Antibody Fv design against a bacterial heavy-metal-associated domain-containing protein

Target sequence: MAENVTLTVQGMTCTGCEQRLGIALRRLDGVSEAHADYRTGELRVRFDPAVTTRGAVIERVQTAGYDVEGSGGPAQ

Starting Fv, numbered sequentially along each chain: VH: EVQLVESGAEVKKPGASVKVSCKASGYTFGDVAIHWVRQAPGQRLEWMGWILPHTGFTKYSQKFQDRVTITRDTSASTAYMELSSLRSEDTAIYYCARDFVLEVEKGGGSSFLLIIYWGQGTLVTVSS VL: QSALTQPASVSGSPGQSITISCTGTSSDFGKDDDVSWFQQHPGKAPKLMLYDVSNRPSGVSSRFSGSKSGNTASLTISGLQAEDEADYYCSSETEDFILVFGGGTKLTVL

In silico complex, binder last:
């Protein structure tokens, strides 16, 4: 079953950033949709929780060069 | 029109550092990654790393990560590559290059790292 | 392996077709087919000829085509012309967004 998550991403300032994040996330196994809005900083991602996780999605955003609000807490 | 203009040729001694600049024009500098790629005489292209100028995020080749630093000055629309502890093997042409994220299309583009625009190259010569 | 394998050289006569191969591991290629080909004449910066395996940028002749099967990508140049004499490099991107280049192929037109 697909799951949807909405993340707040820092550092998006144009449509190019939306495309960059979309490409990066759709290449992650288990992700079927990824839509970013640079004006709000929102990133909506649909993924298969049997294949990947919210944490892996956040890591992919960071690997693409962006930061996610509330994702980088100290070691637990 | 997109242009990348690199700084002039450099001659360095072993053990020194070099910093090459790459001034961009014709587009919004911050939102598109800049790559650094080098080519020793008669040798293949070697990717060194990329920077996303808006965030300052960098990704480095494992080969160069201990000696290369890629930076930018967004107010000057300029990226920099600094290579330290130079050796004779570092004699090469150093290119900056802009990647290109395709605009929305039917089917969409799939490349994340698509280099299309190149600087003219900066020759760095390391000799004792 | 962090480099793609290309033949060191290929040659052909004007009007012939030639194919340059580019082979890597599955880790050298990402989930998608993100293969580019660059042409480089002596003293010049590389020029993008193909991206995403088979797509041509505006201004690139339809004589240049590309394909990929498994871990081998191919550049084919049909109707070979003297100006095609150059070095050709393939590249790919890994899942970690690292760019990998091939060793390059010198094309000679005889």
């Amino acid at each position: 079953m697909a799951e949807n998550v909405t993340l707040t991403v820092q550092g998006m300032t144009c449509t190019g950033c939306e495309q960059r994040l979309g490409i990066a996330l759709r290449r992650l196994d288990g992700v079927s949709e990824a839509h970013a809005d640079y004006r709000t900083g929102e990133l909506r991602v649909r993924f298969d929780p049997a294949v990947t996780t919210r944490g892996a999605v956040i890591e992919r955003v960071q690997t693409a060069g962006y930061d996610v609000e509330g994702s980088g807490g100290p070691a637990q | 029109e997109v242009q990348l203009v690199e700084s002039g040729a450099e001659v360095k001694k072993p053990g020194a550092s070099v910093k090459v600049s790459c001034k961009a024009s014709g587009y919004t500098f911050g939102d598109v990654a800049i790559h650094w790629v080098r080519q020793a005489p008669g040798q293949r292209l070697e990717w060194m790393g990329w920077i996303l100028p808006h965030t300052g995020f960098t990704k480095y080749s494992q080969k160069f990560q201990d000696r290369v630093t890629i930076t930018r000055d967004t107010s000057a629309s300029t990226a920099y590559m600094e290579l330290s502890s130079l050796r004779s093997e570092d004699t090469a042409i150093y290119y900056c290059a802009r990647d290109f994220v395709l605009e929305v299309e039917k089917g969409g583009g799939s490349s994340f790292l698509l280099i299309i625009y190149w600087g003219q190259g900066t020759l760095v010569t390391v000799s004792s | 392996q962090s480099a793609l394998t290309q033949p060191a050289s290929v040659s052909g006569s004007p009007g012939q077709s030639i194919t340059i191969s580019c082979t890597g591991t599955s880790s050298d290629f990402g989930k998608d087919d993100d293969v580019s080909w660059f042409q480089q004449h002596p003293g010049k910066a590389p020029k993008l000829m193909l991206y995403d395996v088979s797509n041509r940028p505006s201004g690139v002749s339809s004589r240049f085509s590309g394909s990929k099967s498994g871990n081998t990508a191919s550049l084919t140049i049909s109707g070979l012309q003297a100006e095609d004499e150059a070095d050709y490099y393939c590249s790919s991107e890994t899942e970690d967004f690292i760019l990998v280049f091939g060793g390059g192929t010198k094309l000679t037109v005889l």

All structures here were computed, and each verdict of better or worse reflects a prediction, not a measured affinity.

Step 1. Light-chain Asp32Ser and Phe97Gln together were predicted to bind worse than the starting design. Asp32, in CDR-L1, had formed a salt bridge with target Arg27, while Phe97, in CDR-L3, had packed against target Ala24, Arg60, Thr63 and Ala64. The variant could not be placed reliably. Losing the charge, the aromatic ring or both could have been responsible.

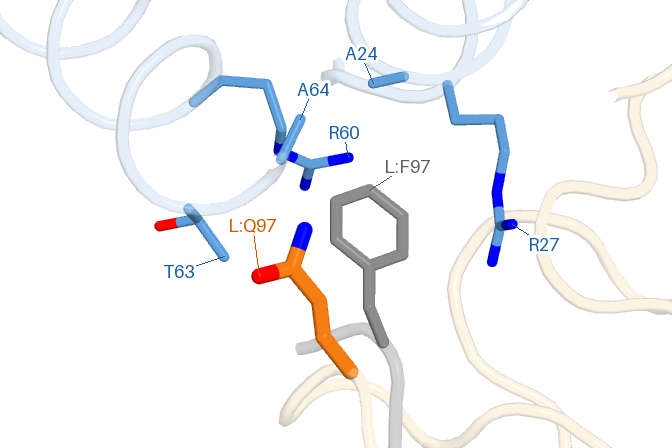
Light-chain Phe97Gln, overlaid on the earlier pose near target Ala24, Arg27, Arg60, Thr63 and Ala64, with the old side chain gray, the new one orange and target residues blue. The close-ups each come from a single predicted structure, whose polar contacts are dashed; only those that persist from model to model count as bonds in the text.

Step 2. Heavy-chain Trp50Gly was also predicted to bind worse. The CDR-H2 tryptophan had rested against target Arg20, and the variant's pose was uncertain. Glycine probably left a gap there and may have loosened the loop.

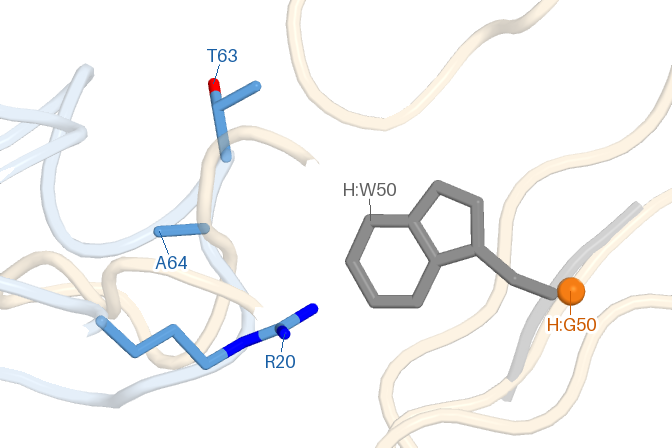
Heavy-chain Trp50Gly, overlaid on the earlier pose with target Arg20, Thr63 and Ala64.

Step 3. With heavy-chain Ser110Arg, the Fv was predicted to bind better, and this became the running best. Serine and arginine alike only grazed target Ile23 and Arg27 from CDR-H3. Elsewhere, heavy-chain Leu102 gained packing on target Gln19, while heavy-chain Phe57 and Val101 lost theirs on target Thr63 and Arg20, respectively. These contacts did not explain the gain.

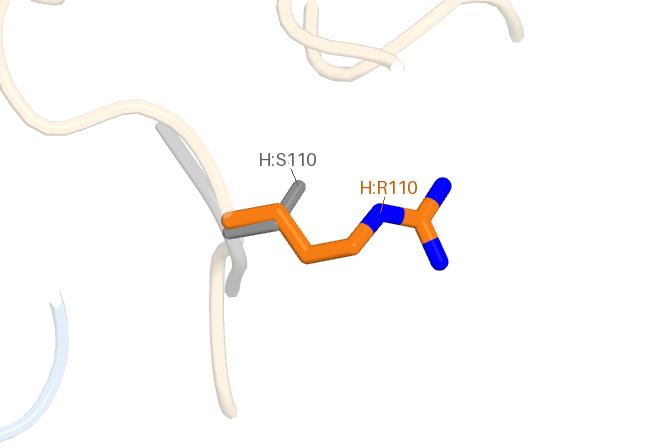
Heavy-chain Ser110Arg, with no target residue near enough to draw.

Step 4. Heavy-chain Asp31Tyr was predicted to bind worse than the running best. This CDR-H1 aspartate had hydrogen-bonded to target Thr13 and packed on target Cys14. No dependable pose emerged with tyrosine, which may have been too large to sit against that target loop.

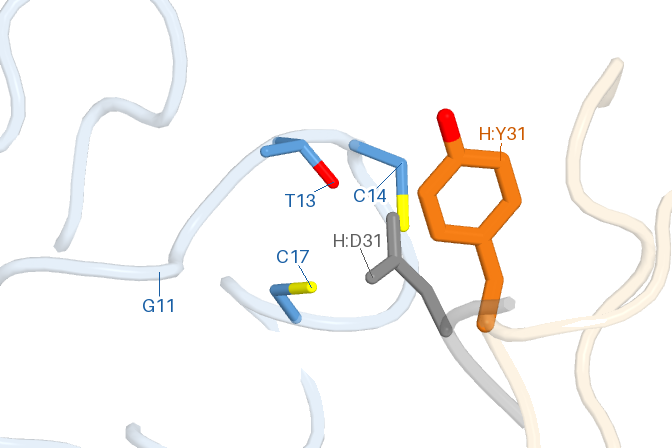
Heavy-chain Asp31Tyr beside target Gly11, Thr13, Cys14 and Cys17.

Step 5. Light-chain Phe97Ala gave a variant predicted to bind far worse. The ring had lain across target Ala24, Arg60, Thr63 and Ala64, and without it the complex could not be modelled confidently. Small target side chains leave room for a broad hydrophobic group, a space that alanine presumably could not fill.

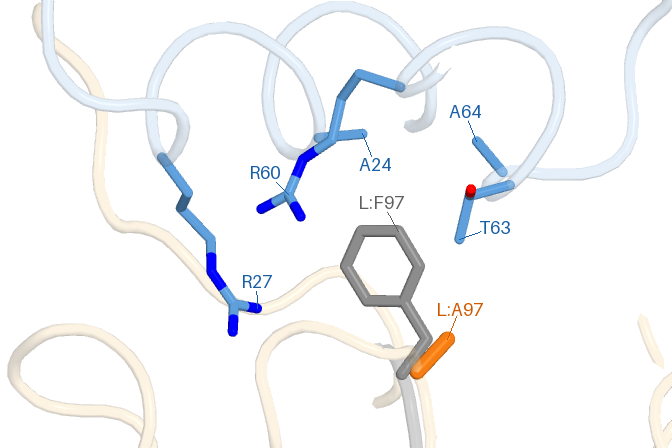
Light-chain Phe97Ala, overlaid on the earlier pose with target Ala24, Arg27, Arg60, Thr63 and Ala64.

Step 6. The CDR-L3 pair of light-chain Glu93Gln and Glu95Asp was predicted to bind far better, and both mutations were carried forward. Position 93 exchanged a salt bridge with target Arg27 for a hydrogen bond. Position 95 gave up its salt bridge with target Arg60, instead packing on Arg27 and hydrogen-bonding to Arg60 through its own backbone.

The pose shifted as well. On the heavy chain, Leu52 met target Gly65, Val101 and Glu103 took over from Leu102 at target Gln19, and Phe112 left target Arg20 and Ala24. The shorter aspartate may have let the loop settle more closely, but this step could not separate the two mutations.

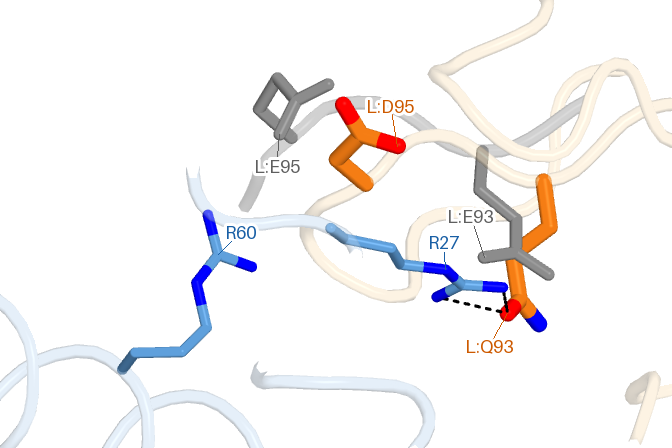
Light-chain Glu93Gln and Glu95Asp with target Arg27 and Arg60.

Step 7. Light-chain Asp96Thr was predicted to bind far worse. In the shifted pose, this CDR-L3 aspartate had supplied the salt bridge to target Arg60. The threonine variant had no reliable pose, suggesting that a neutral hydroxyl could not stand in for the negative charge.

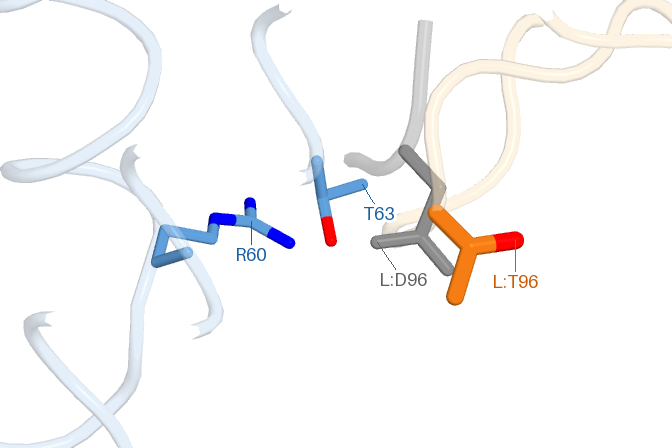
Light-chain Asp96Thr with target Arg60 and Thr63.

Step 8. Heavy-chain Phe57Asn was predicted to bind better and joined the running best. The CDR-H2 phenylalanine had packed along target Gly65, Tyr66 and Asp67. Asparagine stayed against Gly65 and added hydrogen bonds to its backbone and to Asp67. An amide seemed to suit this polar stretch of loop better than a ring with no such bonds to offer.

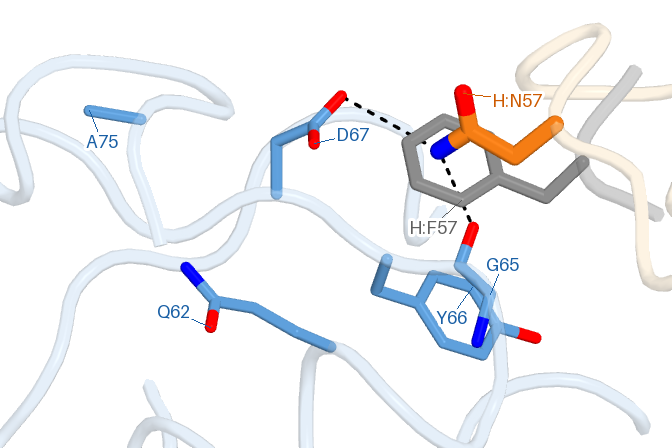
Heavy-chain Phe57Asn with target Gln62, Gly65, Tyr66, Asp67 and Ala75.

Step 9. Combining light-chain Asp95Tyr and Asp96Phe produced an Fv predicted to bind far worse. Tyr95 packed on target Arg27 and Arg60 but lacked the backbone hydrogen bond to Arg60. Phe96 kept the packing on target Thr63 but could not form the Arg60 salt bridge. Light-chain Asp32 also lost a salt bridge with target Arg26, and heavy-chain Thr55 and Asn57 lost contacts with target Tyr66 and Asp67, respectively. Aromatic packing apparently could not replace acids on this basic surface, though neither mutation was tested alone.

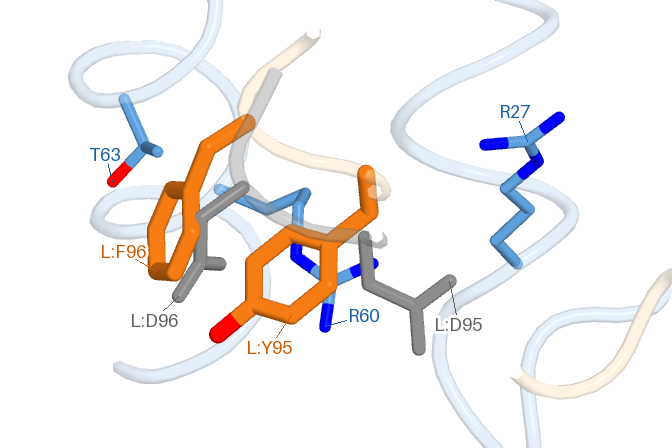
Light-chain Asp95Tyr and Asp96Phe with target Arg27, Arg60 and Thr63.

Step 10. Light-chain Phe97Leu was predicted to bind far worse. Phenylalanine by then spanned target Arg20, Ile23, Ala24, Thr63 and Ala64, whereas leucine reached only Ala64. Heavy-chain His54, Thr55 and Asn57 also lost contacts. Taken with the alanine result, this suggested that the site needed the ring's size and flat shape as well as its hydrophobicity.

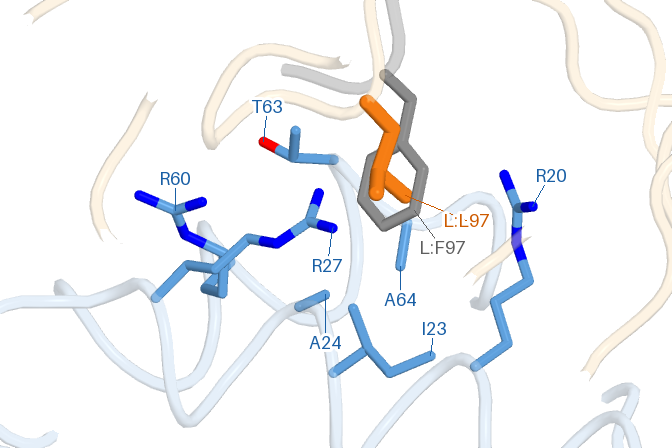
Light-chain Phe97Leu with target Arg20, Ile23, Ala24, Arg27, Arg60, Thr63 and Ala64.

Step 11. Heavy-chain Asp31His was predicted to bind about as well as the running best and was not kept. Aspartate now only packed on target Cys14, and histidine did likewise. Heavy-chain His54 traded its hydrogen bond to target Thr13 for packing on target Cys17 and Tyr66, and heavy-chain Leu52 gained target Arg20. Charge at position 31 thus seemed dispensable in this pose. Tyrosine's earlier result could have reflected its larger size or the earlier pose.

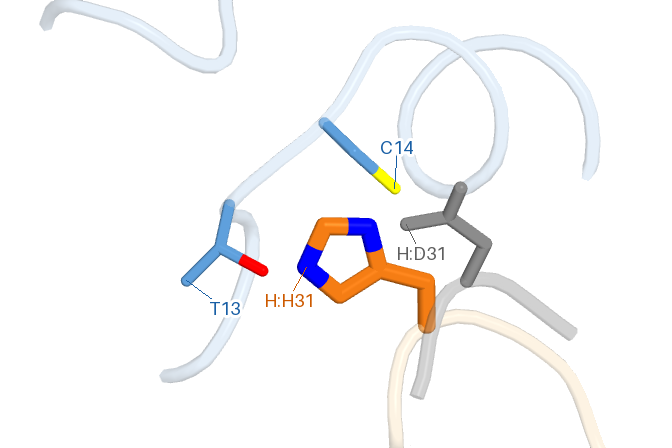
Heavy-chain Asp31His with target Thr13 and Cys14.

Step 12. With light-chain Asp32Gln, the design was predicted to bind far worse. Aspartate had formed salt bridges with target Arg26 and Arg27, while glutamine only brushed target Ile23 and Arg27. The hydrogen bond from heavy-chain His54 to target Thr13 also disappeared. The adjacent arginines appeared to need a charged partner here, consistent with step 1.

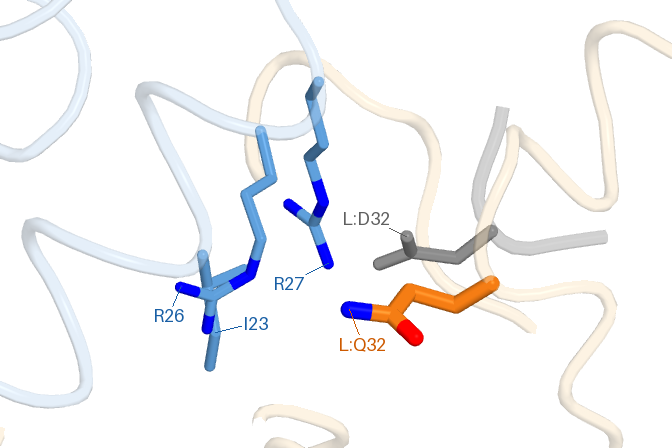
Light-chain Asp32Gln with target Ile23, Arg26 and Arg27.

Step 13. Heavy-chain Glu103Lys left predicted binding essentially unchanged, and glutamate stayed. By this stage the CDR-H3 glutamate made only glancing contact with target Gln19, as did lysine, which probably explains why reversing the charge mattered so little.

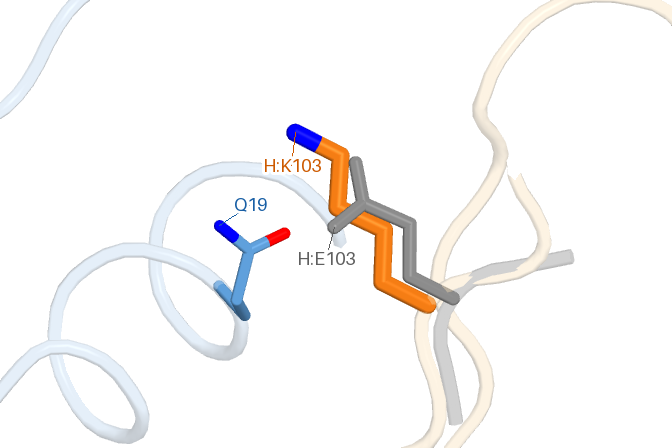
Heavy-chain Glu103Lys with target Gln19.

Step 14. Light-chain Gln93Glu, restoring the starting residue, was predicted to bind about the same, so glutamine was retained. The hydrogen bond to target Arg27 became a salt bridge again, and heavy-chain His54 lost its bond to target Thr13. Since either residue served, Glu95Asp was the likelier source of the gain in step 6, although this comparison was made with heavy-chain Asn57 present.

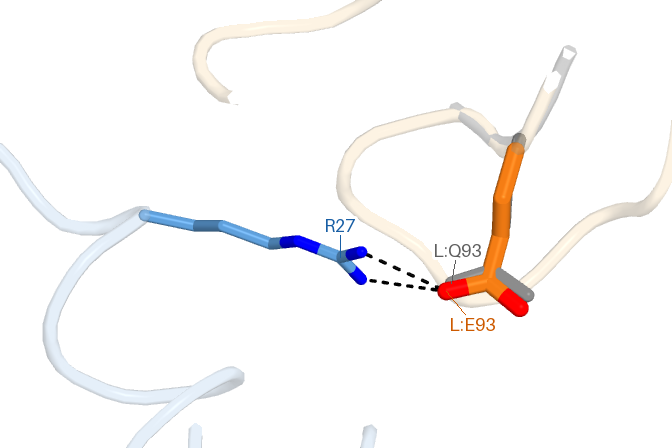
Light-chain Gln93Glu with target Arg27.

Step 15. Light-chain Lys31Gly was predicted to bind far worse. The CDR-L1 lysine had packed on target Arg27 and formed a salt bridge with target Asp29, whereas glycine hardly reached Arg27. Light-chain Asp34 gained a salt bridge to Arg27, but light-chain Asp32 lost its bridges to target Arg26 and Arg27, and light-chain Gln93 lost its hydrogen bond. Lysine therefore seemed to support the surrounding network as well as pairing with Asp29.

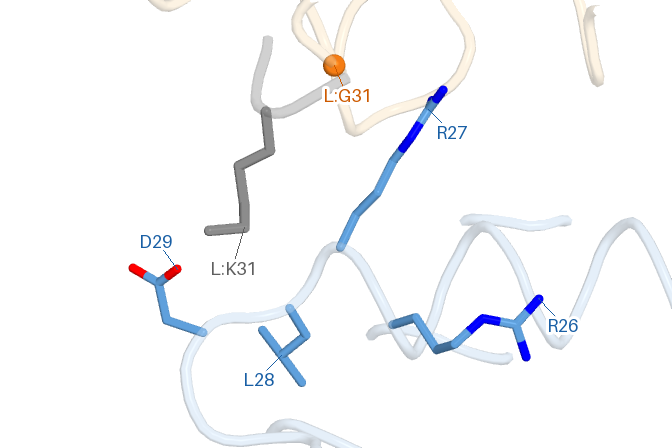
Light-chain Lys31Gly with target Arg26, Arg27, Leu28 and Asp29.

The best design overall came from step 8, carrying heavy-chain Phe57Asn and Ser110Arg with light-chain Glu93Gln and Glu95Asp. It was predicted to bind far better than the start, with a confidently modelled interface.

Final Fv: VH: EVQLVESGAEVKKPGASVKVSCKASGYTFGDVAIHWVRQAPGQRLEWMGWILPHTGNTKYSQKFQDRVTITRDTSASTAYMELSSLRSEDTAIYYCARDFVLEVEKGGGRSFLLIIYWGQGTLVTVSS VL: QSALTQPASVSGSPGQSITISCTGTSSDFGKDDDVSWFQQHPGKAPKLMLYDVSNRPSGVSSRFSGSKSGNTASLTISGLQAEDEADYYCSSQTDDFILVFGGGTKLTVL

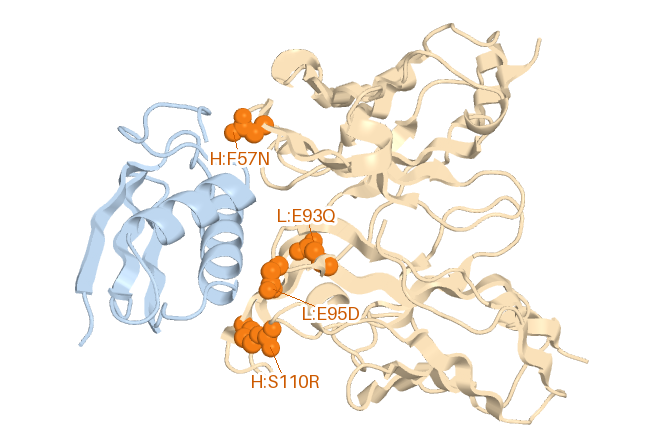
The whole final complex, with the target pale blue, the binder pale orange and side chains that differ from the start as orange spheres.

Against this target, the predictions favored a light chain that matched the charged surface: aspartate at 32 for target Arg26 and Arg27, aspartate at 96 for target Arg60, and lysine at 31 for target Asp29. They also favored light-chain Phe97 over the patch around target Ile23, Ala24 and Ala64, and probably a short acid at light-chain 95. On the heavy chain, they favored asparagine at 57 for target Gly65 and Asp67, tryptophan over glycine at 50, and arginine at 110, despite its lying near the like charge of target Arg26.

Light-chain 93 accepted glutamine or glutamate, heavy-chain 103 accepted either charge, and heavy-chain 31 accepted histidine, though tyrosine fared worse. The changes most clearly disfavored were neutralizing light-chain Asp32 or Asp96, making light-chain 95 and 96 both aromatic, removing the light-chain Lys31 side chain and shrinking light-chain Phe97, even to leucine.